The target is a LytTr DNA-binding domain protein from Coriobacteriaceae, and the sequence used here may be just one domain of it. The site lies toward its C-terminal end, where helices, strands and loops form a hydrophobic patch bordered by polar and charged groups.

Target sequence: MVIQHIQQEGQRDIKVVVTSAPADPHAIRIIDQLKTLDGKLIAYEPGTVTHRILPYNDVLFIEIHAHRCWVYCTNGMKLESSQRLYELEESLAHTEFIRISKQVIVNFDKVLRIRPEFNHRLMLELEDGTQILVTRNYVSEIKRRLSML

Starting design, a 78-residue minibinder: SRLRTMVLVGQAEVEWMTDAERAHAIRAVREEAERIPRPSRRSREVLRLAREAERRGRYDAATAGRLFDEMVRIYESN

Predicted starting complex, target first:
Amino acid sequence: MVIQHIQQEGQRDIKVVVTSAPADPHAIRIIDQLKTLDGKLIAYEPGTVTHRILPYNDVLFIEIHAHRCWVYCTNGMKLESSQRLYELEESLAHTEFIRISKQVIVNFDKVLRIRPEFNHRLMLELEDGTQILVTRNYVSEIKRRLSML
Amino acid sequence: SRLRTMVLVGQAEVEWMTDAERAHAIRAVREEAERIPRPSRRSREVLRLAREAERRGRYDAATAGRLFDEMVRIYESN
């Protein structure tokens, strides 16, 4: 693999070009890693192949509902992910996204307040007013994950 | 940020946290406050409270709760 770093005056964004044989599995892995570093999520208009590239900052939370993986955006859009929740949890492991139940991942940069609830649970209030319950089993997991920062 | 998330969770869970968990959160707040080169008055008070708690070994819910409340006030004013 050959790596070339070209520095240009006035360049504001990093440009990465991957040149390879068609469908090269090594190139696909490199591109996937670069997307993770870029802090963006791929999501689809529901039931279509039309995709959007979402900065993490545009995402409030991700929810499994009716066997579909929904991405809820700050602008009110509801998009769909092709990934399973555990795959998203793994790719987002070093971000502010934390899995808070079997069905939900929350972007904690979008949480305004957390208040205690009955039976050792937590209620999250997101910036758009959405309220999401953290179940007891995940409260311990959240605390453990935060202690490992 | 991870620290902000820890403070928000800590504020809600302060009565249910162990002393070790409260101590970890207080240490993380102190270390971050020490890195600020020109701290505000509120940030200096947070640092003072965190240092006092660590010096005395006071990690009870009331002590930690006051610190978390002050940190949340910082986040809400920014």

All structures and outcomes here are computed from models of the interface, and none is measured.

The binder starts with its first helix lying across target Phe108, Ile114, Leu122, Val139, Ile142 and Leu146. Binder Glu13, in that helix, and Glu21, in the second, form salt bridges with target Lys143. Every edit is to the binder, and each variant is compared with the best design so far, initially the starting design.

V9E changes a valine in the first helix that rests against target Ile142 and Leu146. The short version: likely far worse binding. The model cannot place the variant reliably, so there are no new contacts to read. Burying a carboxylate between hydrocarbon side chains probably costs it water with nothing in return.

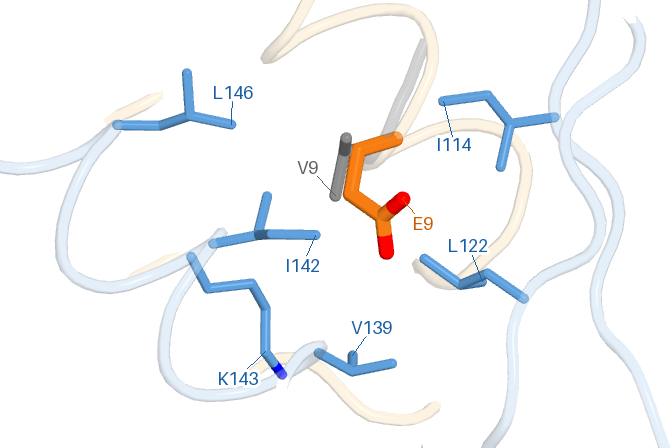
V9E laid onto the earlier design's pose, with the old side chain gray, the new one orange and target residues, including Ile142 and Leu146, blue. Here and below, any dashes link polar atoms that lie close in one sampled model; the discussion ignores those that don't recur across predictions.

W16R replaces the first-helix tryptophan that leans on target His120. Following this edit, the complex is predicted to be much less stable. No dependable binding arrangement emerges. A flexible, charged arginine is probably a poor stand-in for the broad indole ring, and nearby target Arg121 may repel it.

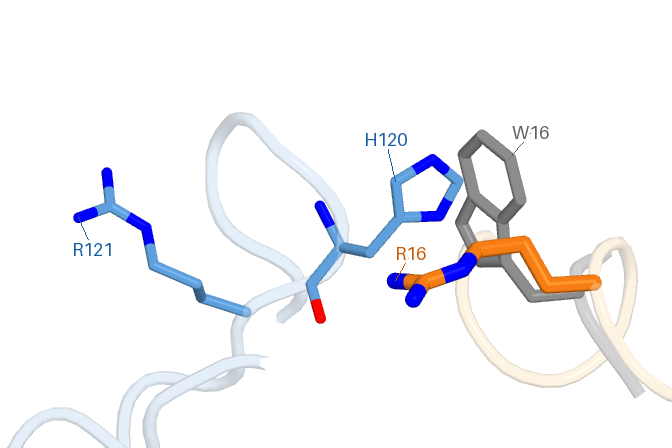
W16R laid onto the earlier design's pose, with target His120 and Arg121.

L8I alters a first-helix leucine in contact with target Ile114. Due to this edit, the modelled interaction is undermined. Ile8 touches target Val111 as well as Ile114, binder Val9 now reaches Ile114, and binder Glu13 meets target His120 with a hydrogen bond. These additions do not explain the loss, though isoleucine branches close to the backbone and may sit less comfortably in the helix.

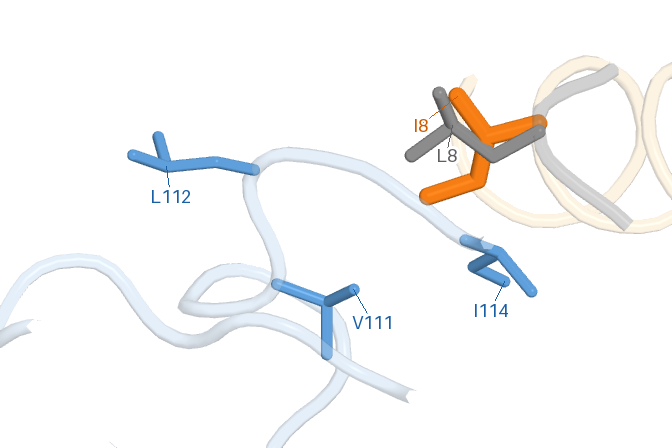
L8I with target Val111, Leu112 and Ile114.

R58K edits a loop arginine that makes no lasting contact with the target. Predicted affinity class: essentially unaltered. Lys58 also stays clear, as might be expected for a swap that keeps the charge. The salt bridge from binder Glu21 to target Lys143 disappears at no evident cost.

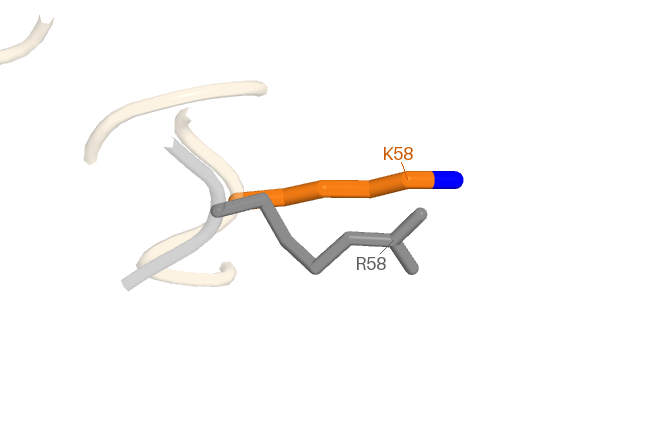
R58K, with no target residue near enough to draw.

R4H changes an arginine early in the first helix that hydrogen bonds to the backbone of target Phe108 and Val111. In short, binding is likely worse. His4 finds no regular partner. The shorter side chain probably cannot reach the backbone carbonyls that accept arginine's hydrogen bonds.

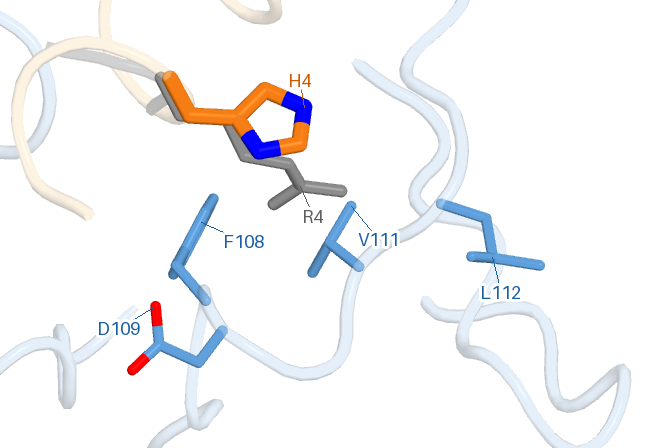
R4H with target Phe108, Asp109, Val111 and Leu112.

S1D replaces the N-terminal serine, whose backbone hydrogen bonds to target Asp109. Following the edit, the computed complex is about equally stable. Asp1 keeps that bond, plausibly because a main-chain contact depends little on the side chain. The bridge between binder Glu21 and target Lys143 again drops out.

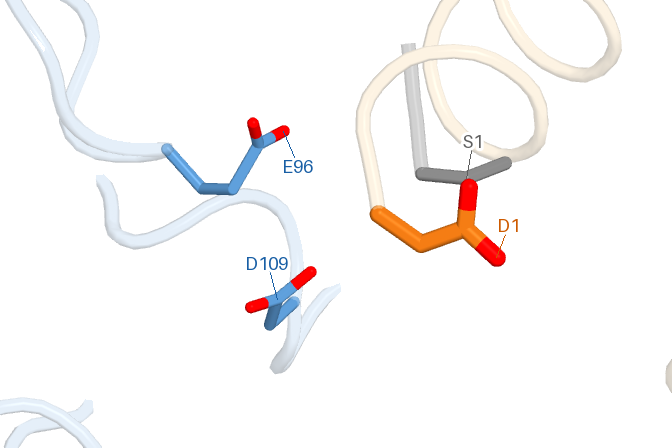
S1D with target Glu96 and Asp109.

V9H returns to the valine set against target Ile142 and Leu146. The edit is predicted to undermine the interaction. His9 keeps both neighbours, and binder Met6 gains contact with target Leu149. However, binder Arg4 loses its bond to target Phe108, and binder Glu13 loses both its contact with target Val139 and its bridge to Lys143. The larger, more polar ring seems to unsettle the helix on either side.

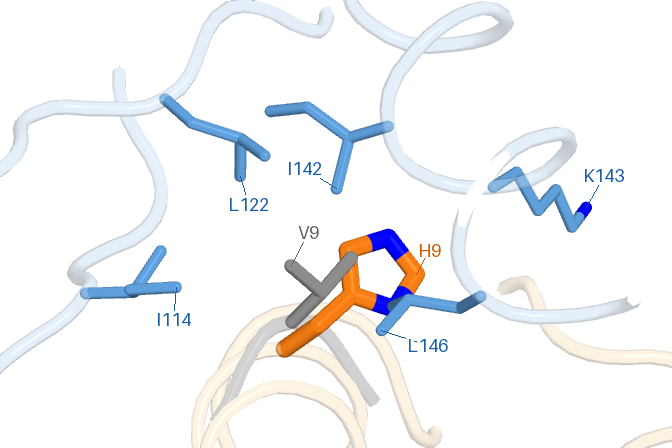
V9H with target Ile114, Leu122, Ile142, Lys143 and Leu146.

V9T gives the same valine, beside target Ile142 and Leu146, a hydroxyl in place of a methyl group. Predicted affinity class: severely compromised. The variant's placement on the target is uncertain. Threonine has nearly the shape of valine, which points to polarity as the problem. That also fits glutamate and histidine, whose ring may soften the penalty by offering a flat face for packing.

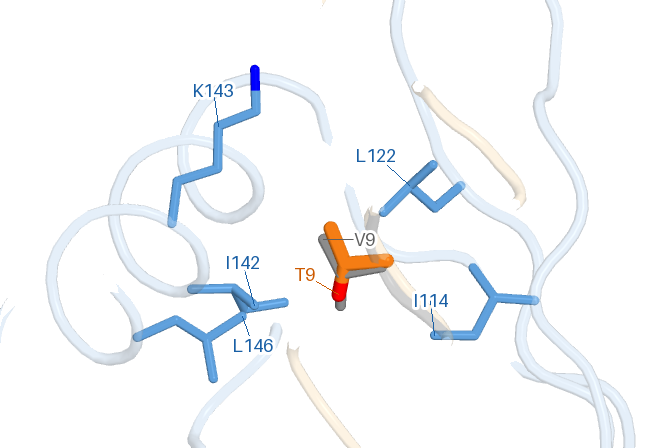
V9T laid onto the earlier design's pose, with target residues including Ile142 and Leu146.

E76D shortens a fourth-helix glutamate that only grazes target Arg113. The short version: likely no real change. Asp76 has no persistent target contact, so the original encounter probably contributes little.

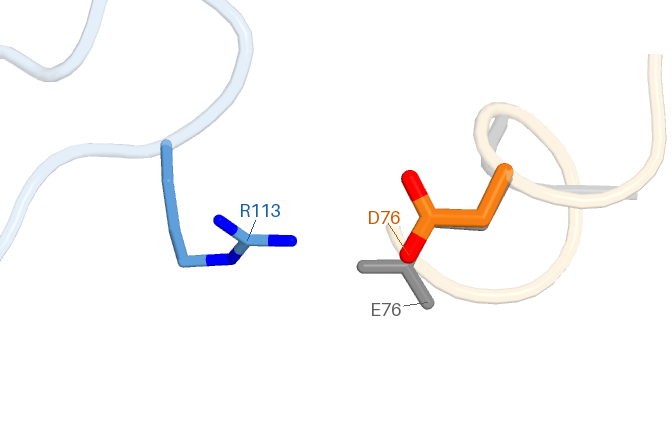
E76D with target Arg113.

R4Q replaces the arginine bonded to the backbone of target Phe108 and Val111. Following this edit, the modelled complex is less stable. Gln4 holds neither bond. Its amide can donate hydrogen bonds, but it is shorter and uncharged, and apparently cannot take over.

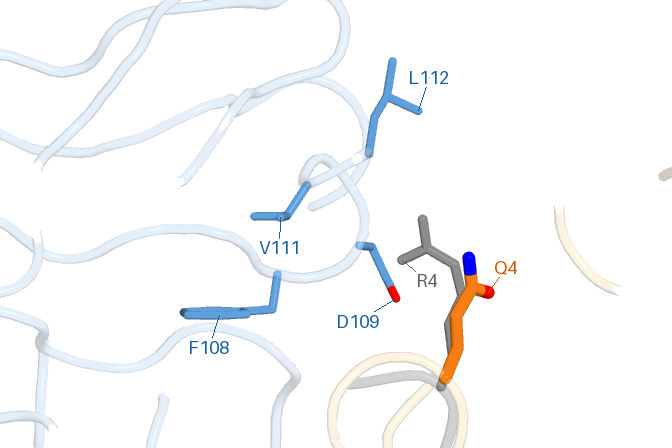
R4Q with target Phe108, Asp109, Val111 and Leu112.

M6L edits a first-helix methionine that brushes target Leu146. The predicted interaction is largely undisturbed. Leu6 settles more fully against Leu146, and binder His24 gains contact with target Leu149. Either hydrophobic side chain seems adequate here, and the extra contact brings no clear benefit.

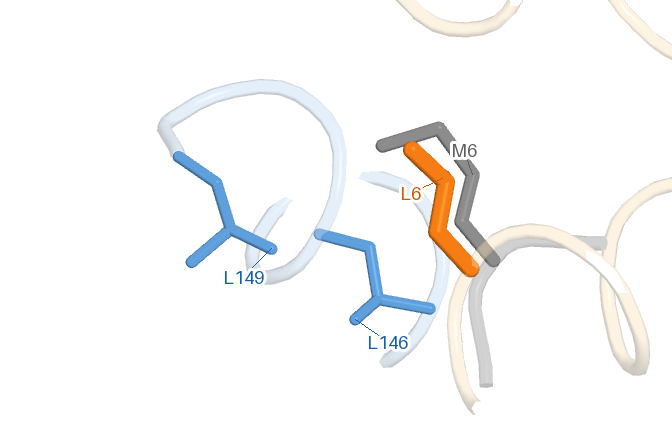
M6L with target Leu146 and Leu149.

R4K keeps the positive charge of the arginine that bonds to the backbone of target Phe108 and Val111. Computed affinity class: compromised. Lys4 only skims Val111, and binder Arg2 loses its backbone hydrogen bond to target Glu96. Charge alone appears insufficient, perhaps because lysine lacks the wide guanidinium group that can span neighbouring carbonyls.

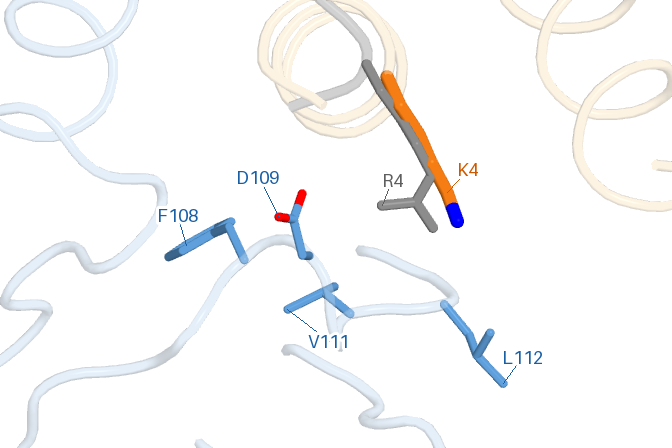
R4K with target Phe108, Asp109, Val111 and Leu112.

L8G removes the side chain that lies against target Ile114. In short, binding is likely far worse. The model finds no trustworthy way to seat the variant. Glycine presumably leaves a gap over the hydrophobic patch and loosens the helix. Together with isoleucine, it suggests that this position needs both leucine's bulk and its shape.

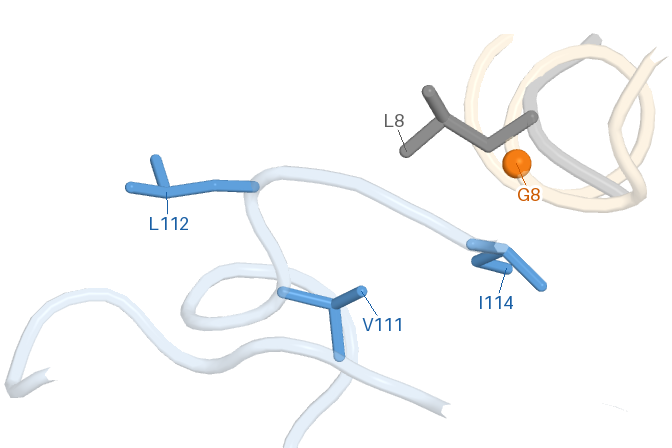
L8G laid onto the earlier design's pose, with target Val111, Leu112 and Ile114.

T63S trims a fourth-helix threonine that has no sustained target contact. Following the edit, the complex is predicted to be about as stable as before. Ser63 is likewise uninvolved, and a methyl group away from the interface seems to matter little.

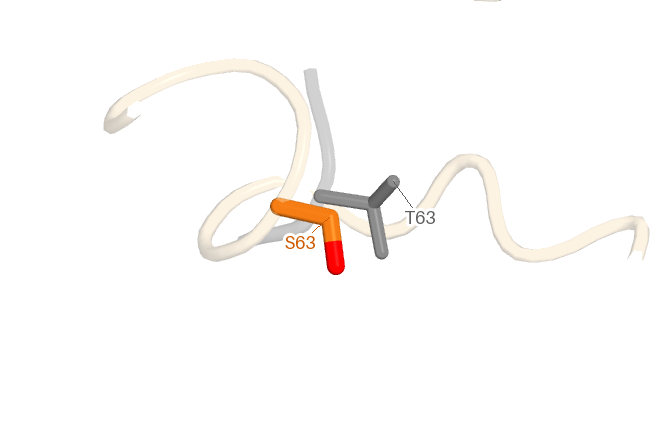
T63S, with no target residue near enough to draw.

A12Y enlarges a first-helix alanine that sits against target Ile114. Due to this edit, the modelled interaction is badly undermined. The variant has no reliable position on the target. The helix probably passes so close here that an aromatic ring cannot fit without pushing it away.

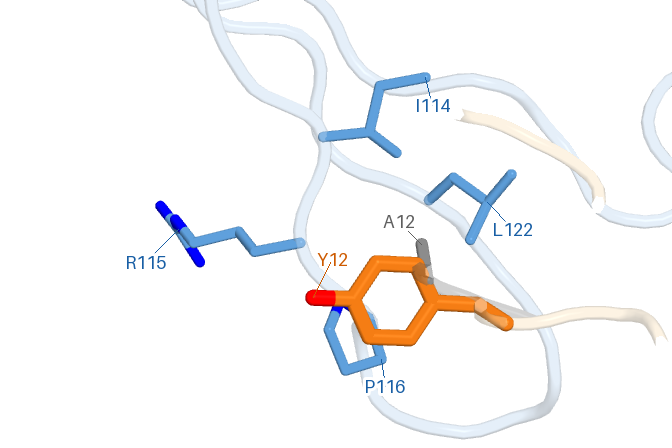
A12Y laid onto the earlier design's pose, with target Ile114, Arg115, Pro116 and Leu122.

G10A adds a methyl group to a first-helix glycine with no consistent target contact. Predicted affinity class: improved. Ala10 only lightly meets target Met148, while the contacts from binder Glu13 to target Val139 and binder Glu21 to target Lys143 are lost. Such small changes hardly account for the gain. Alanine favors helices much more than glycine does, so it may steady the main binding helix. This variant becomes the best design so far, and G10A is carried forward.

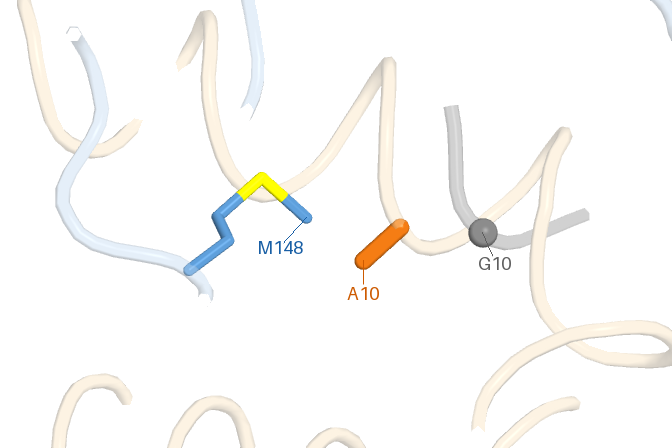
G10A with target Met148.

R4L, made on the G10A design, replaces the arginine bonded to the backbone of target Phe108 and Val111. The short version: likely little change in binding. Leu4 has no stable target contact. Binder Arg2 gives up its bond to the backbone of target Thr95 and its salt bridge with Glu96, but escapes the like charge of Arg145 and hydrogen bonds to Ser147. Binder Met6 also closes onto target Leu146.

These shifts, or leucine's preference for helices, may offset the lost bonds that seemed costly with histidine, glutamine and lysine. Those edits were made without Ala10, so the side chain's effect cannot be separated from the background. Arg4 stays.

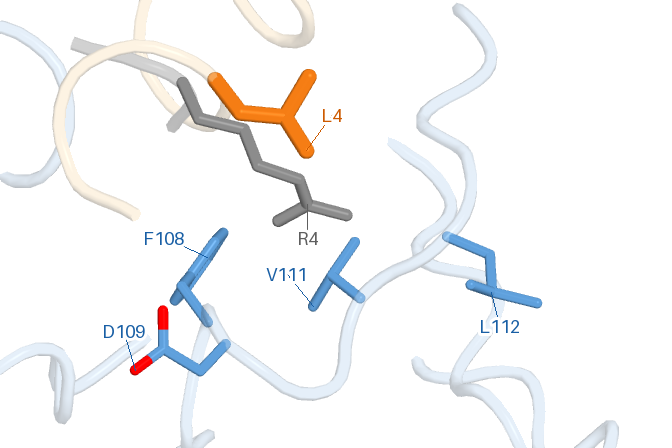
R4L with target Phe108, Asp109, Val111 and Leu112.

E70S, also made on the G10A design, replaces a fourth-helix glutamate that does not steadily touch the target. Following this edit, the computed complex is more stable. Ser70 makes no lasting contact either. Binder Arg2 again trades target Thr95 and the Glu96 salt bridge for Ser147, moving away from Arg145, and binder Met6 rests on target Leu146. The same shifts brought no net gain with R4L, although here the Arg4 bonds survive. Any effect is probably indirect, and the contacts leave its cause unsettled. E70S is carried forward.

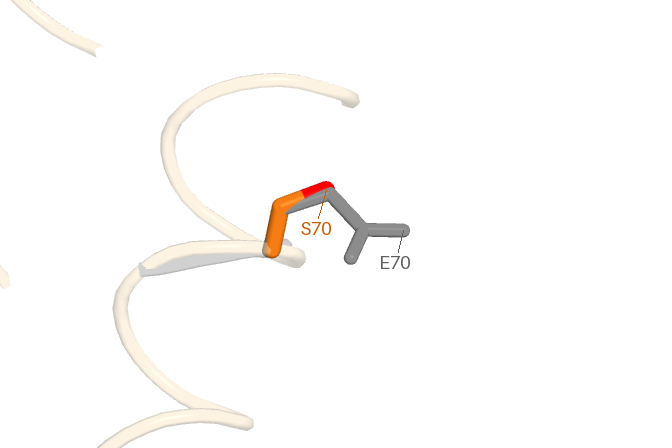
E70S, with no target residue near enough to draw.

The best design overall combines G10A and E70S. It is predicted to bind far better than the starting design, and its interface is modelled with confidence.

Final design: SRLRTMVLVAQAEVEWMTDAERAHAIRAVREEAERIPRPSRRSREVLRLAREAERRGRYDAATAGRLFDSMVRIYESN

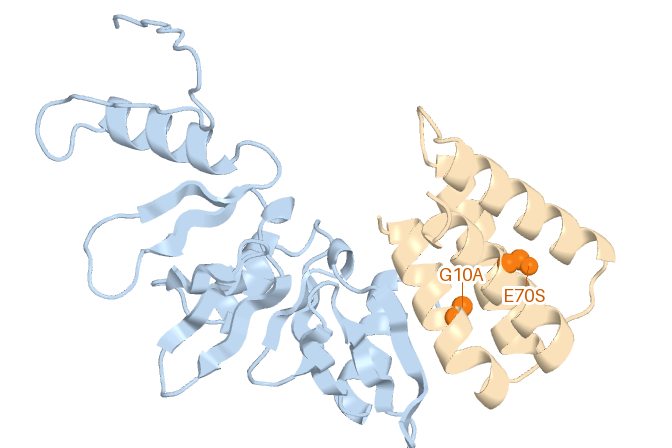
The whole final complex, with the target pale blue, the binder pale orange and the side chains that differ from the start as orange spheres.

Against this target, the predictions favor a steady helix with a closely fitted hydrophobic face. Binder Leu8 and a small Ala12 cover target Ile114. Position 9 favors a compact nonpolar side chain, with Val9 meeting target Leu146 and Met148 in the final model, and position 6 accepts methionine or leucine. Binder Trp16 supplies a broad aromatic surface against target Pro116, Glu117 and His120.

Around that face, binder Arg4 bonds to the target backbone and is preferred over the polar alternatives tried, although leucine is tolerated alongside Ala10. Binder Glu13 pairs with target Lys143, and binder Arg2, Thr5 and His24 add contacts whose side-chain needs are untested. Alanine at 10 and serine at 70 are favored despite little or no direct contact, while the swaps at 1, 58, 63 and 76 make little difference. The predictions argue against polar or charged groups at 9, glycine or isoleucine at 8, a bulky ring at 12, and arginine in place of Trp16.